# Fitting a nanobody to a helical face of a YpoC family protein

A leucine on one helix of the target lay in the middle of the site, its nonpolar side chain surrounded by residues from the binder's loops. The target was a YpoC family protein from Bacillales, possibly a single domain of it, and the binder was a 112-residue nanobody. Every verdict on binding here came from a prediction about the interface, and the structures too were computed, not measured.

The target sequence: MIAVNKQLISQIAVDDWYAKWDKLSSQIHEAHATRNGQAGQFMLEGIAHFIDFLCKASEIERYDAQQSYELLPLNSGERLAFVQGNPAQYASYRQLDELYKETKKRCARLRI

The starting nanobody: EVQLVESGGGLVQAGGSLRLSCVASGIISNPLLWAWYRQPPGNERDWVATILGELIYYADSVKGRFTVSRDNAKNTLYLQMNSLEPEDTATYYCWDGENQIWGQGTLVTVSS

Predicted structure:
Amino acid sequence: MIAVNKQLISQIAVDDWYAKWDKLSSQIHEAHATRNGQAGQFMLEGIAHFIDFLCKASEIERYDAQQSYELLPLNSGERLAFVQGNPAQYASYRQLDELYKETKKRCARLRI
Amino acid sequence: EVQLVESGGGLVQAGGSLRLSCVASGIISNPLLWAWYRQPPGNERDWVATILGELIYYADSVKGRFTVSRDNAKNTLYLQMNSLEPEDTATYYCWDGENQIWGQGTLVTVSS
């Protein structure tokens, strides 16, 4: 299991990270509601932003779906694979949103 | 200075091929999220294709005709464009989705 650096998941760092997802998720919701065809592109930004945070906080250069990460919630490998394979689907947006929420909560527990 | 530089645009006959390059430098090194967009004359910027890690996504309008690849040793993103049509005429832009940086663009003109 690859450990998280607890100094890199401070409340400020996590809140800054999550704020970008709040903005992206609003754009993704709007894209689905108006059927403007842009949901997939915003989802790719959200996925990259999630993976970038994982890599920085775990002090690794590259995400590996076969690896176990202390930072990530249950079944994240399969959940991320689903999202990456189907970024334009509404179900993938819902899944990525759950991953963001669970990861934020997990960061709070790991700080203690 | 300039951190993404596109090249390879030009005038080509319908049915022809072109290969575009986007060389990254400065703070940009092998972005996790790296994309091509295009802006047809007098129109909005449209998404063309994206690399997210090892996964590649294409707009429906270019599937089967365009191929994206990257060379990490050269810090370069490529767009191979085959079976070009007049509606492919546009300025093509490279985009680093991690740093949210655009290139200057390279003009592709497809004549009948």

Residues are numbered sequentially along each chain, without an antibody numbering scheme. That central leucine was the target's Leu44, touched by the binder's Leu33 in CDR1 and by Thr50 and Tyr57 in CDR2. A script chose the substitutions, all in the binder, and each round was built on and compared with the current lead, initially the starting design.

## CDR2 at Leu44, Gln84 and Pro87

In round 1, the p.Leu32Pro/p.Leu55Arg/p.Tyr57Thr variant had a greatly weakened predicted interaction with the target. The binder's Leu32 had rested on target Ala48 and Ile51, and its Leu55 on target Gln84. Tyr57 had lain against the target's Leu44, Gln84 and Pro87 while hydrogen bonding to the Gln84 backbone. The variant had no reliable bound pose, so its new contacts were unknown. Threonine probably lacked the reach of tyrosine, though the proline or arginine could also have done harm.

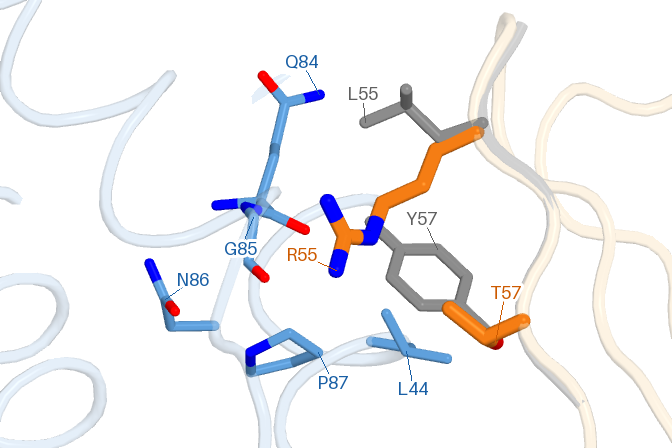
The p.Tyr57Thr and p.Leu55Arg substitutions, overlaid on the earlier pose near target Leu44, Gln84 and Pro87, with old side chains gray, new ones orange and target residues blue. These views use one predicted model apiece and draw its polar contacts as dashes; the text counts only contacts that most of the models share.

With p.Tyr57Trp/p.Trp95Leu in round 2, predicted binding came out far weaker than for the current lead. The binder's Trp95, in CDR3, had leaned on target Glu45, and leucine offered less surface for that job. Tryptophan at 57 remained aromatic but was wider, with its hydrogen bond donor in a different place. Without a dependable pose, the two effects could not be separated.

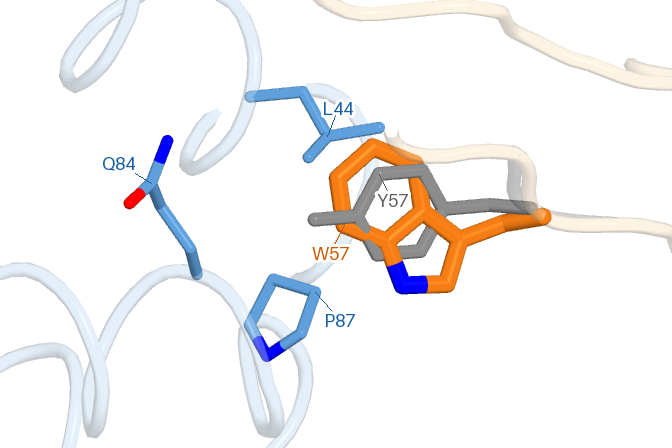
The p.Tyr57Trp substitution, overlaid on the earlier pose beside target Leu44, Gln84 and Pro87.

With p.Leu32Gln/p.Tyr57His/p.Gln100Tyr in round 3, the binder was predicted to hold the target much less firmly. Its Gln100, in CDR3, had only grazed target Lys20 and Glu45, so the other sites had more to lose. Glutamine brought a polar amide to a nonpolar patch, and histidine may have been too short to replace the tyrosine's hydrogen bond. The model could not place this variant with confidence.

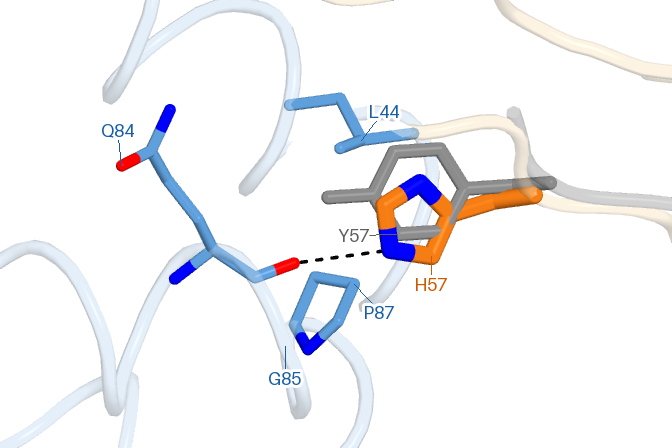
The p.Tyr57His substitution with target Leu44, Gln84 and Pro87.

Round 4 introduced p.Leu33Ile/p.Tyr57Leu/p.Trp95Phe, and the computed outcome was a steep decline in binding. The binder's Leu33 had touched target Leu44, Glu45 and Ala48. All the replacements were hydrophobic, yet no trustworthy pose emerged, which suggested that greasiness alone was not enough. Isoleucine branches closer to the backbone, phenylalanine is smaller than tryptophan, and a leucine side chain cannot hydrogen bond.

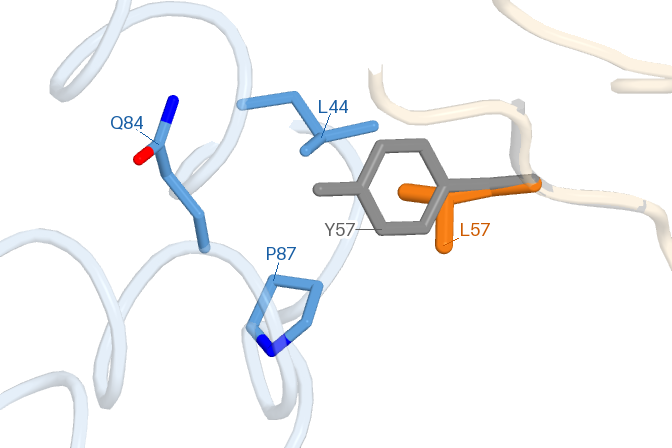
The p.Tyr57Leu substitution, overlaid on the earlier pose beside target Leu44, Gln84 and Pro87.

In the p.Leu32Ile/p.Tyr57Phe variant of round 5, the modelled interaction was sharply weakened. These were conservative changes: one rearranged the side chain facing target Ala48 and Ile51, and the other removed just a hydroxyl. Even so, the pose became uncertain. That hydroxyl was the likely partner of the target's Gln84 backbone, making its loss an attractive explanation, but the isoleucine could not be cleared of blame.

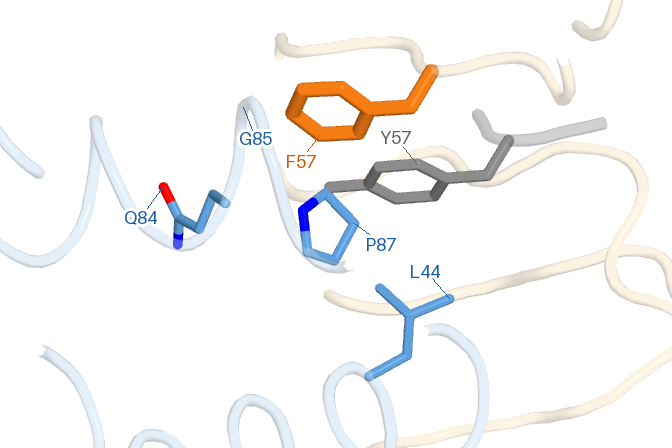
The p.Tyr57Phe substitution with target Leu44, Gln84 and Pro87.

## CDR2 along the Leu44 to Ala48 stretch

With p.Leu52Trp/p.Tyr57Gln in round 6, expected binding fell far below that of the current lead. The binder's Leu52 had sat against target Ile47 and Ala48, where a bulky indole may not have fitted. Glutamine at 57 could still form hydrogen bonds in principle, but had no ring to lay against target Leu44 and Pro87. No credible pose was available to check either idea.

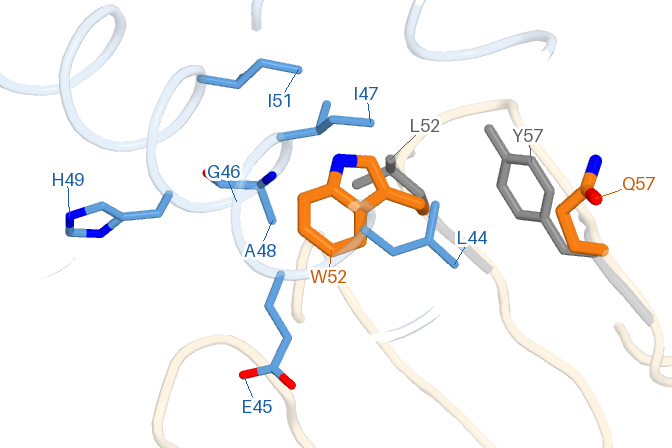
The p.Leu52Trp and p.Tyr57Gln substitutions, overlaid on the earlier pose near target Leu44, Ile47, Ala48 and Ile51.

With p.Thr50Leu/p.Leu52Tyr/p.Leu55Tyr in round 7, the modelled binder held the target far less firmly. Tyr57 was intact this time, so keeping it was not sufficient. The binder's contacts with target Leu44, Ile47, Ala48 and Gln84 gave way to an uncertain placement. Every replacement was larger than the original, and crowding was a plausible cause.

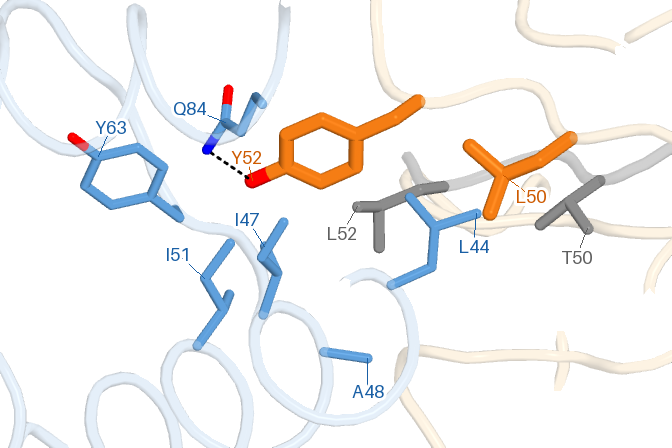
The p.Leu52Tyr and p.Thr50Leu substitutions with target Leu44, Ile47, Ala48 and Ile51.

Round 8 brought p.Leu32Ser/p.Thr50Leu/p.Tyr57Trp, and the result was a large drop in predicted binding. Serine offered little to cover target Ala48 and Ile51, while the binder's positions 50 and 57 both grew beside target Leu44. The variant may have left a gap in one place and overfilled another, although its pose was too doubtful to tell.

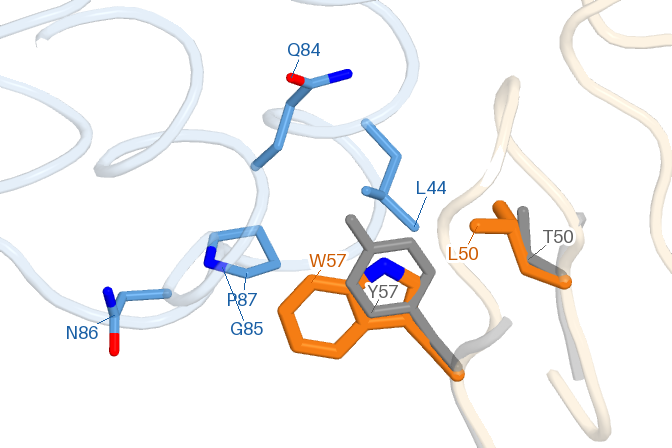
The p.Tyr57Trp and p.Thr50Leu substitutions, overlaid on the earlier pose near target Leu44, Gln84 and Pro87.

In round 9's p.Thr50Gly/p.Leu55Val/p.Tyr57Arg variant, the computed interaction was much weaker, and no convincing pose was found. Glycine removed the side chain that had met target Leu44, and valine shortened the one at target Gln84. Arginine put a flexible, charged group where a ring had been. Any of these could have loosened the fit of CDR2.

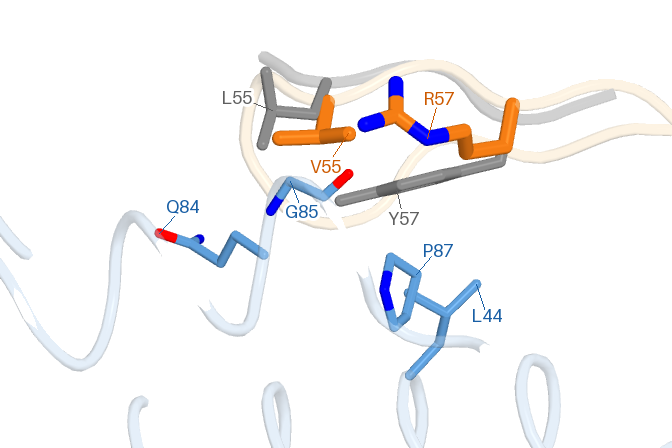
The p.Tyr57Arg and p.Leu55Val substitutions, overlaid on the earlier pose near target Leu44, Gln84 and Pro87.

## The flanks at Asp52 and Gln84

With p.Leu55Ile/p.Glu98Arg in round 10, predicted binding came out stronger than for the current lead. The binder's Glu98, in CDR3, had placed a negative charge close to the target's negative Asp52. Arg98 formed a salt bridge with that aspartate instead, while Ile55 touched target Gln84 much as leucine had. Turning repulsion into attraction was the likelier source of the gain, though neither substitution was tested alone. Both were carried forward in the new lead.

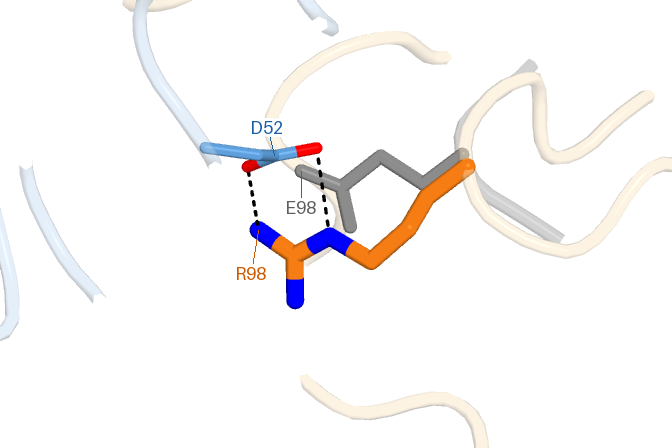
The p.Glu98Arg substitution with target Asp52.

With p.Leu32Val/p.Leu52Met/p.Ile55Asn in round 11, the binder's predicted hold on the target was far looser. In the current lead, the binder's Leu52 lay against target Leu44 and Ile47, and methionine made that side chain longer and more flexible. Valine shortened the reach toward target Ala48 and Ile51, and asparagine made position 55 polar. The pose was unreliable, leaving a combined loss of nonpolar fit as only an inference.

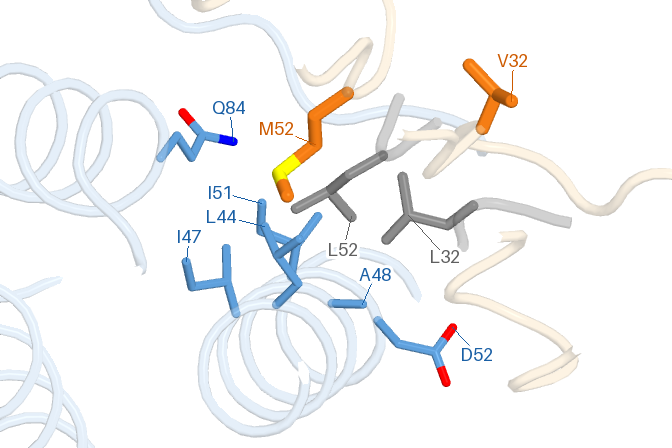
The p.Leu52Met and p.Leu32Val substitutions with target Leu44, Ile47, Ala48 and Ile51.

Round 12 made the changes p.Glu54Gln/p.Tyr57Trp, and modelled binding declined severely. The binder's Glu54, in CDR2, had formed a salt bridge with target Arg62, which neutral glutamine could not reproduce. Tryptophan again displaced the tyrosine at target Gln84 and Pro87, and again the variant could not be placed reliably. That recurrence cast suspicion on position 57 without isolating it.

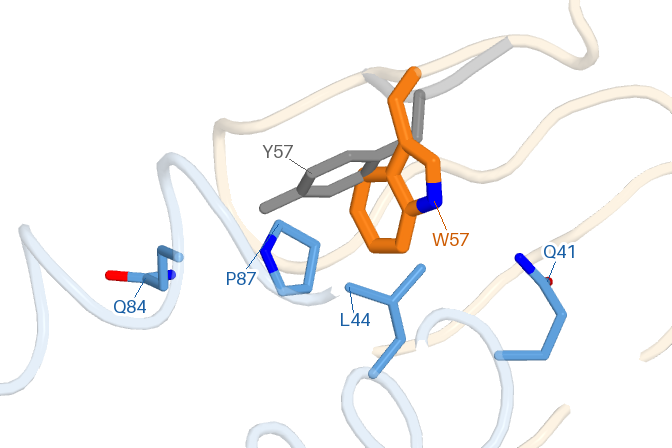
The p.Tyr57Trp substitution, overlaid on the earlier pose near target Gln41, Leu44, Gln84 and Pro87.

In the p.Leu32Glu/p.Thr50Val/p.Tyr57Trp variant of round 13, the predicted interaction was greatly weakened. Valine roughly preserved the shape of threonine beside target Leu44. Glutamate, however, brought a charge to the target's nonpolar Ala48 and Ile51, not far from its acidic Asp52. This or the loss of Tyr57 could have explained the outcome, but no firm pose settled the matter.

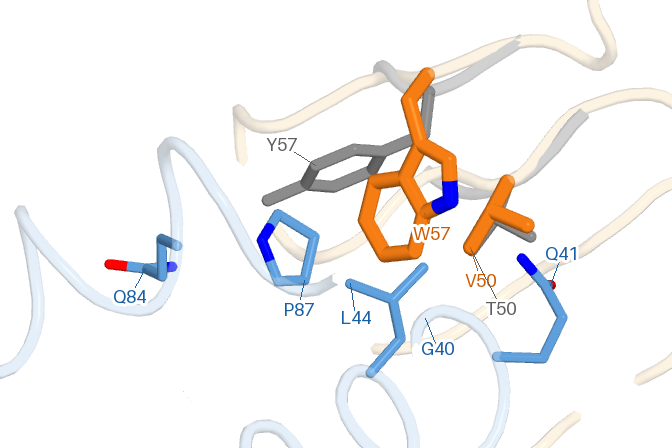
The p.Tyr57Trp and p.Thr50Val substitutions, overlaid on the earlier pose near target Gln41, Leu44, Gln84 and Pro87.

With p.Ile55Asn/p.Gln100Asn in round 14, computed binding came out much weaker than for the current lead. Here the new contacts could be read. The binder's Asn55 only brushed target Gln84, where isoleucine had sat snugly, and Asn100 lost the faint touch on target Lys20 and Glu45. This hinted that position 55 needed a nonpolar surface, although such modest changes did not fully explain so large a drop.

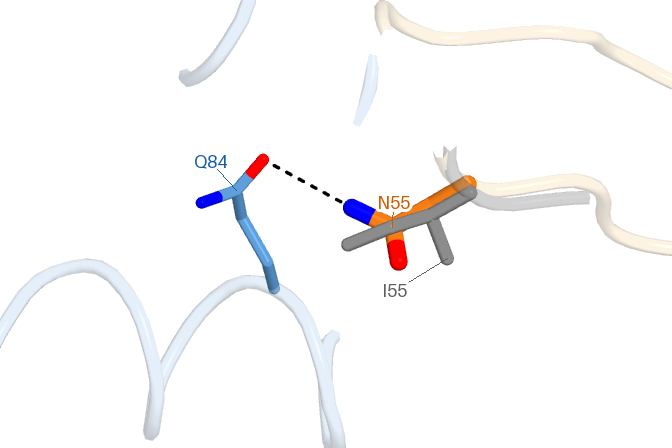
The p.Ile55Asn substitution with target Gln84.

## The Asp52 helix and the Arg62 region

With p.Leu32Arg/p.Glu54Arg/p.Arg98Thr in round 15, the binder was expected to hold the target far less firmly. Threonine at 98 could not keep the salt bridge to target Asp52, and arginine at 54 put a positive charge where the binder had paired with target Arg62. Position 32 also became charged at a nonpolar patch. All were plausible penalties, and the variant had no well-defined pose.

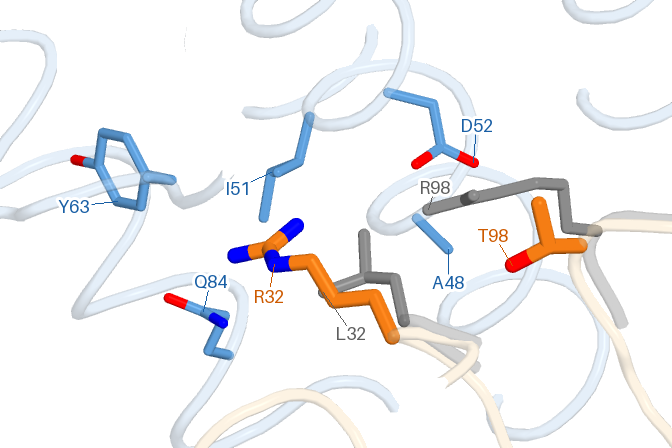
The p.Leu32Arg and p.Arg98Thr substitutions, overlaid on the earlier pose near target Ala48, Ile51 and Asp52.

Round 16 introduced p.Asn30Pro/p.Glu54Gly/p.Gly97Trp, and the predicted outcome was an improvement in binding. The binder's Gly97, in CDR3, had made no lasting contact, whereas Trp97 spread across target Glu45, Ala48, His49 and Asp52. Pro30 in CDR1 lightly touched target Glu61, where asparagine had held no stable contact. The binder's Leu32 also gained contact with target Asp52, while its Leu33 lost touch with target Glu45.

Gly54 gave up the salt bridge to target Arg62, so that pairing was dispensable in this combination. The tryptophan's broad coverage was the most apparent reason for the gain, though proline and glycine may also have helped by reshaping their loops. All three substitutions were kept.

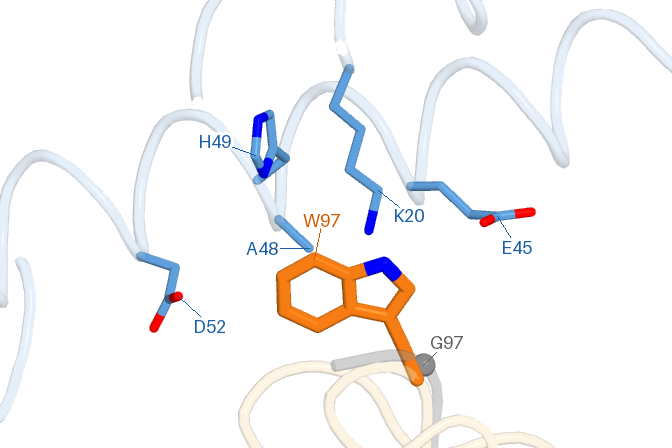
The p.Gly97Trp substitution with target Glu45, Ala48, His49 and Asp52.

## What this surface asks of a binder

The round 16 design was the best overall, carrying p.Asn30Pro/p.Glu54Gly/p.Leu55Ile/p.Gly97Trp/p.Glu98Arg. Its predicted binding was far stronger than the starting design's, and its interface was modelled with confidence.

The final nanobody: EVQLVESGGGLVQAGGSLRLSCVASGIISPPLLWAWYRQPPGNERDWVATILGGIIYYADSVKGRFTVSRDNAKNTLYLQMNSLEPEDTATYYCWDWRNQIWGQGTLVTVSS

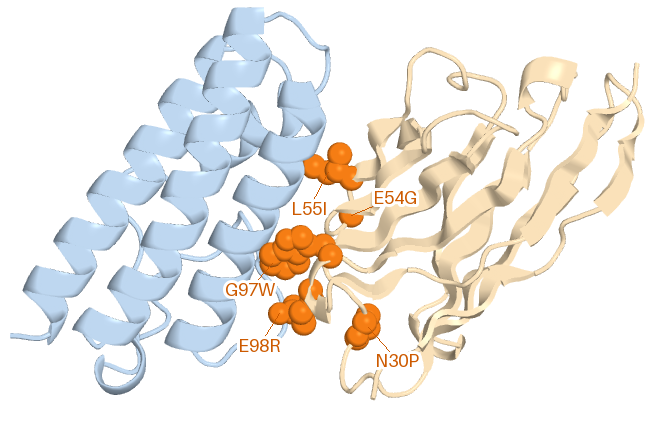
The final complex, with the target pale blue, the binder pale orange and the side chains that differ from the start shown as orange spheres.

The predictions favored a closely fitted, mostly nonpolar cover over the target's Leu44, Ile47, Ala48 and Ile51. The binder supplied it with leucines at 32, 33 and 52 and a compact threonine at 50, flanked by Trp47 on target Gln41 and Trp95 on target Glu45. At target Gln84 and Pro87, they favored Tyr57, with its ring and its hydrogen bond to the target backbone, accompanied by leucine or isoleucine at 55.

In CDR3, the preferred designs had a broad aromatic side chain at 97 and a positive one at 98 facing target Asp52, although Arg98 also lay near the like charge of target Lys56. The predictions argued against an acid facing Asp52, polar groups at binder positions 32 and 55, and extra bulk at 50 and 52. Every variant that replaced Tyr57 or Leu32 fared far worse. Because substitutions always came in groups, these preferences were inferences, but the computed gains came with the nonpolar center left intact and new contacts added around it.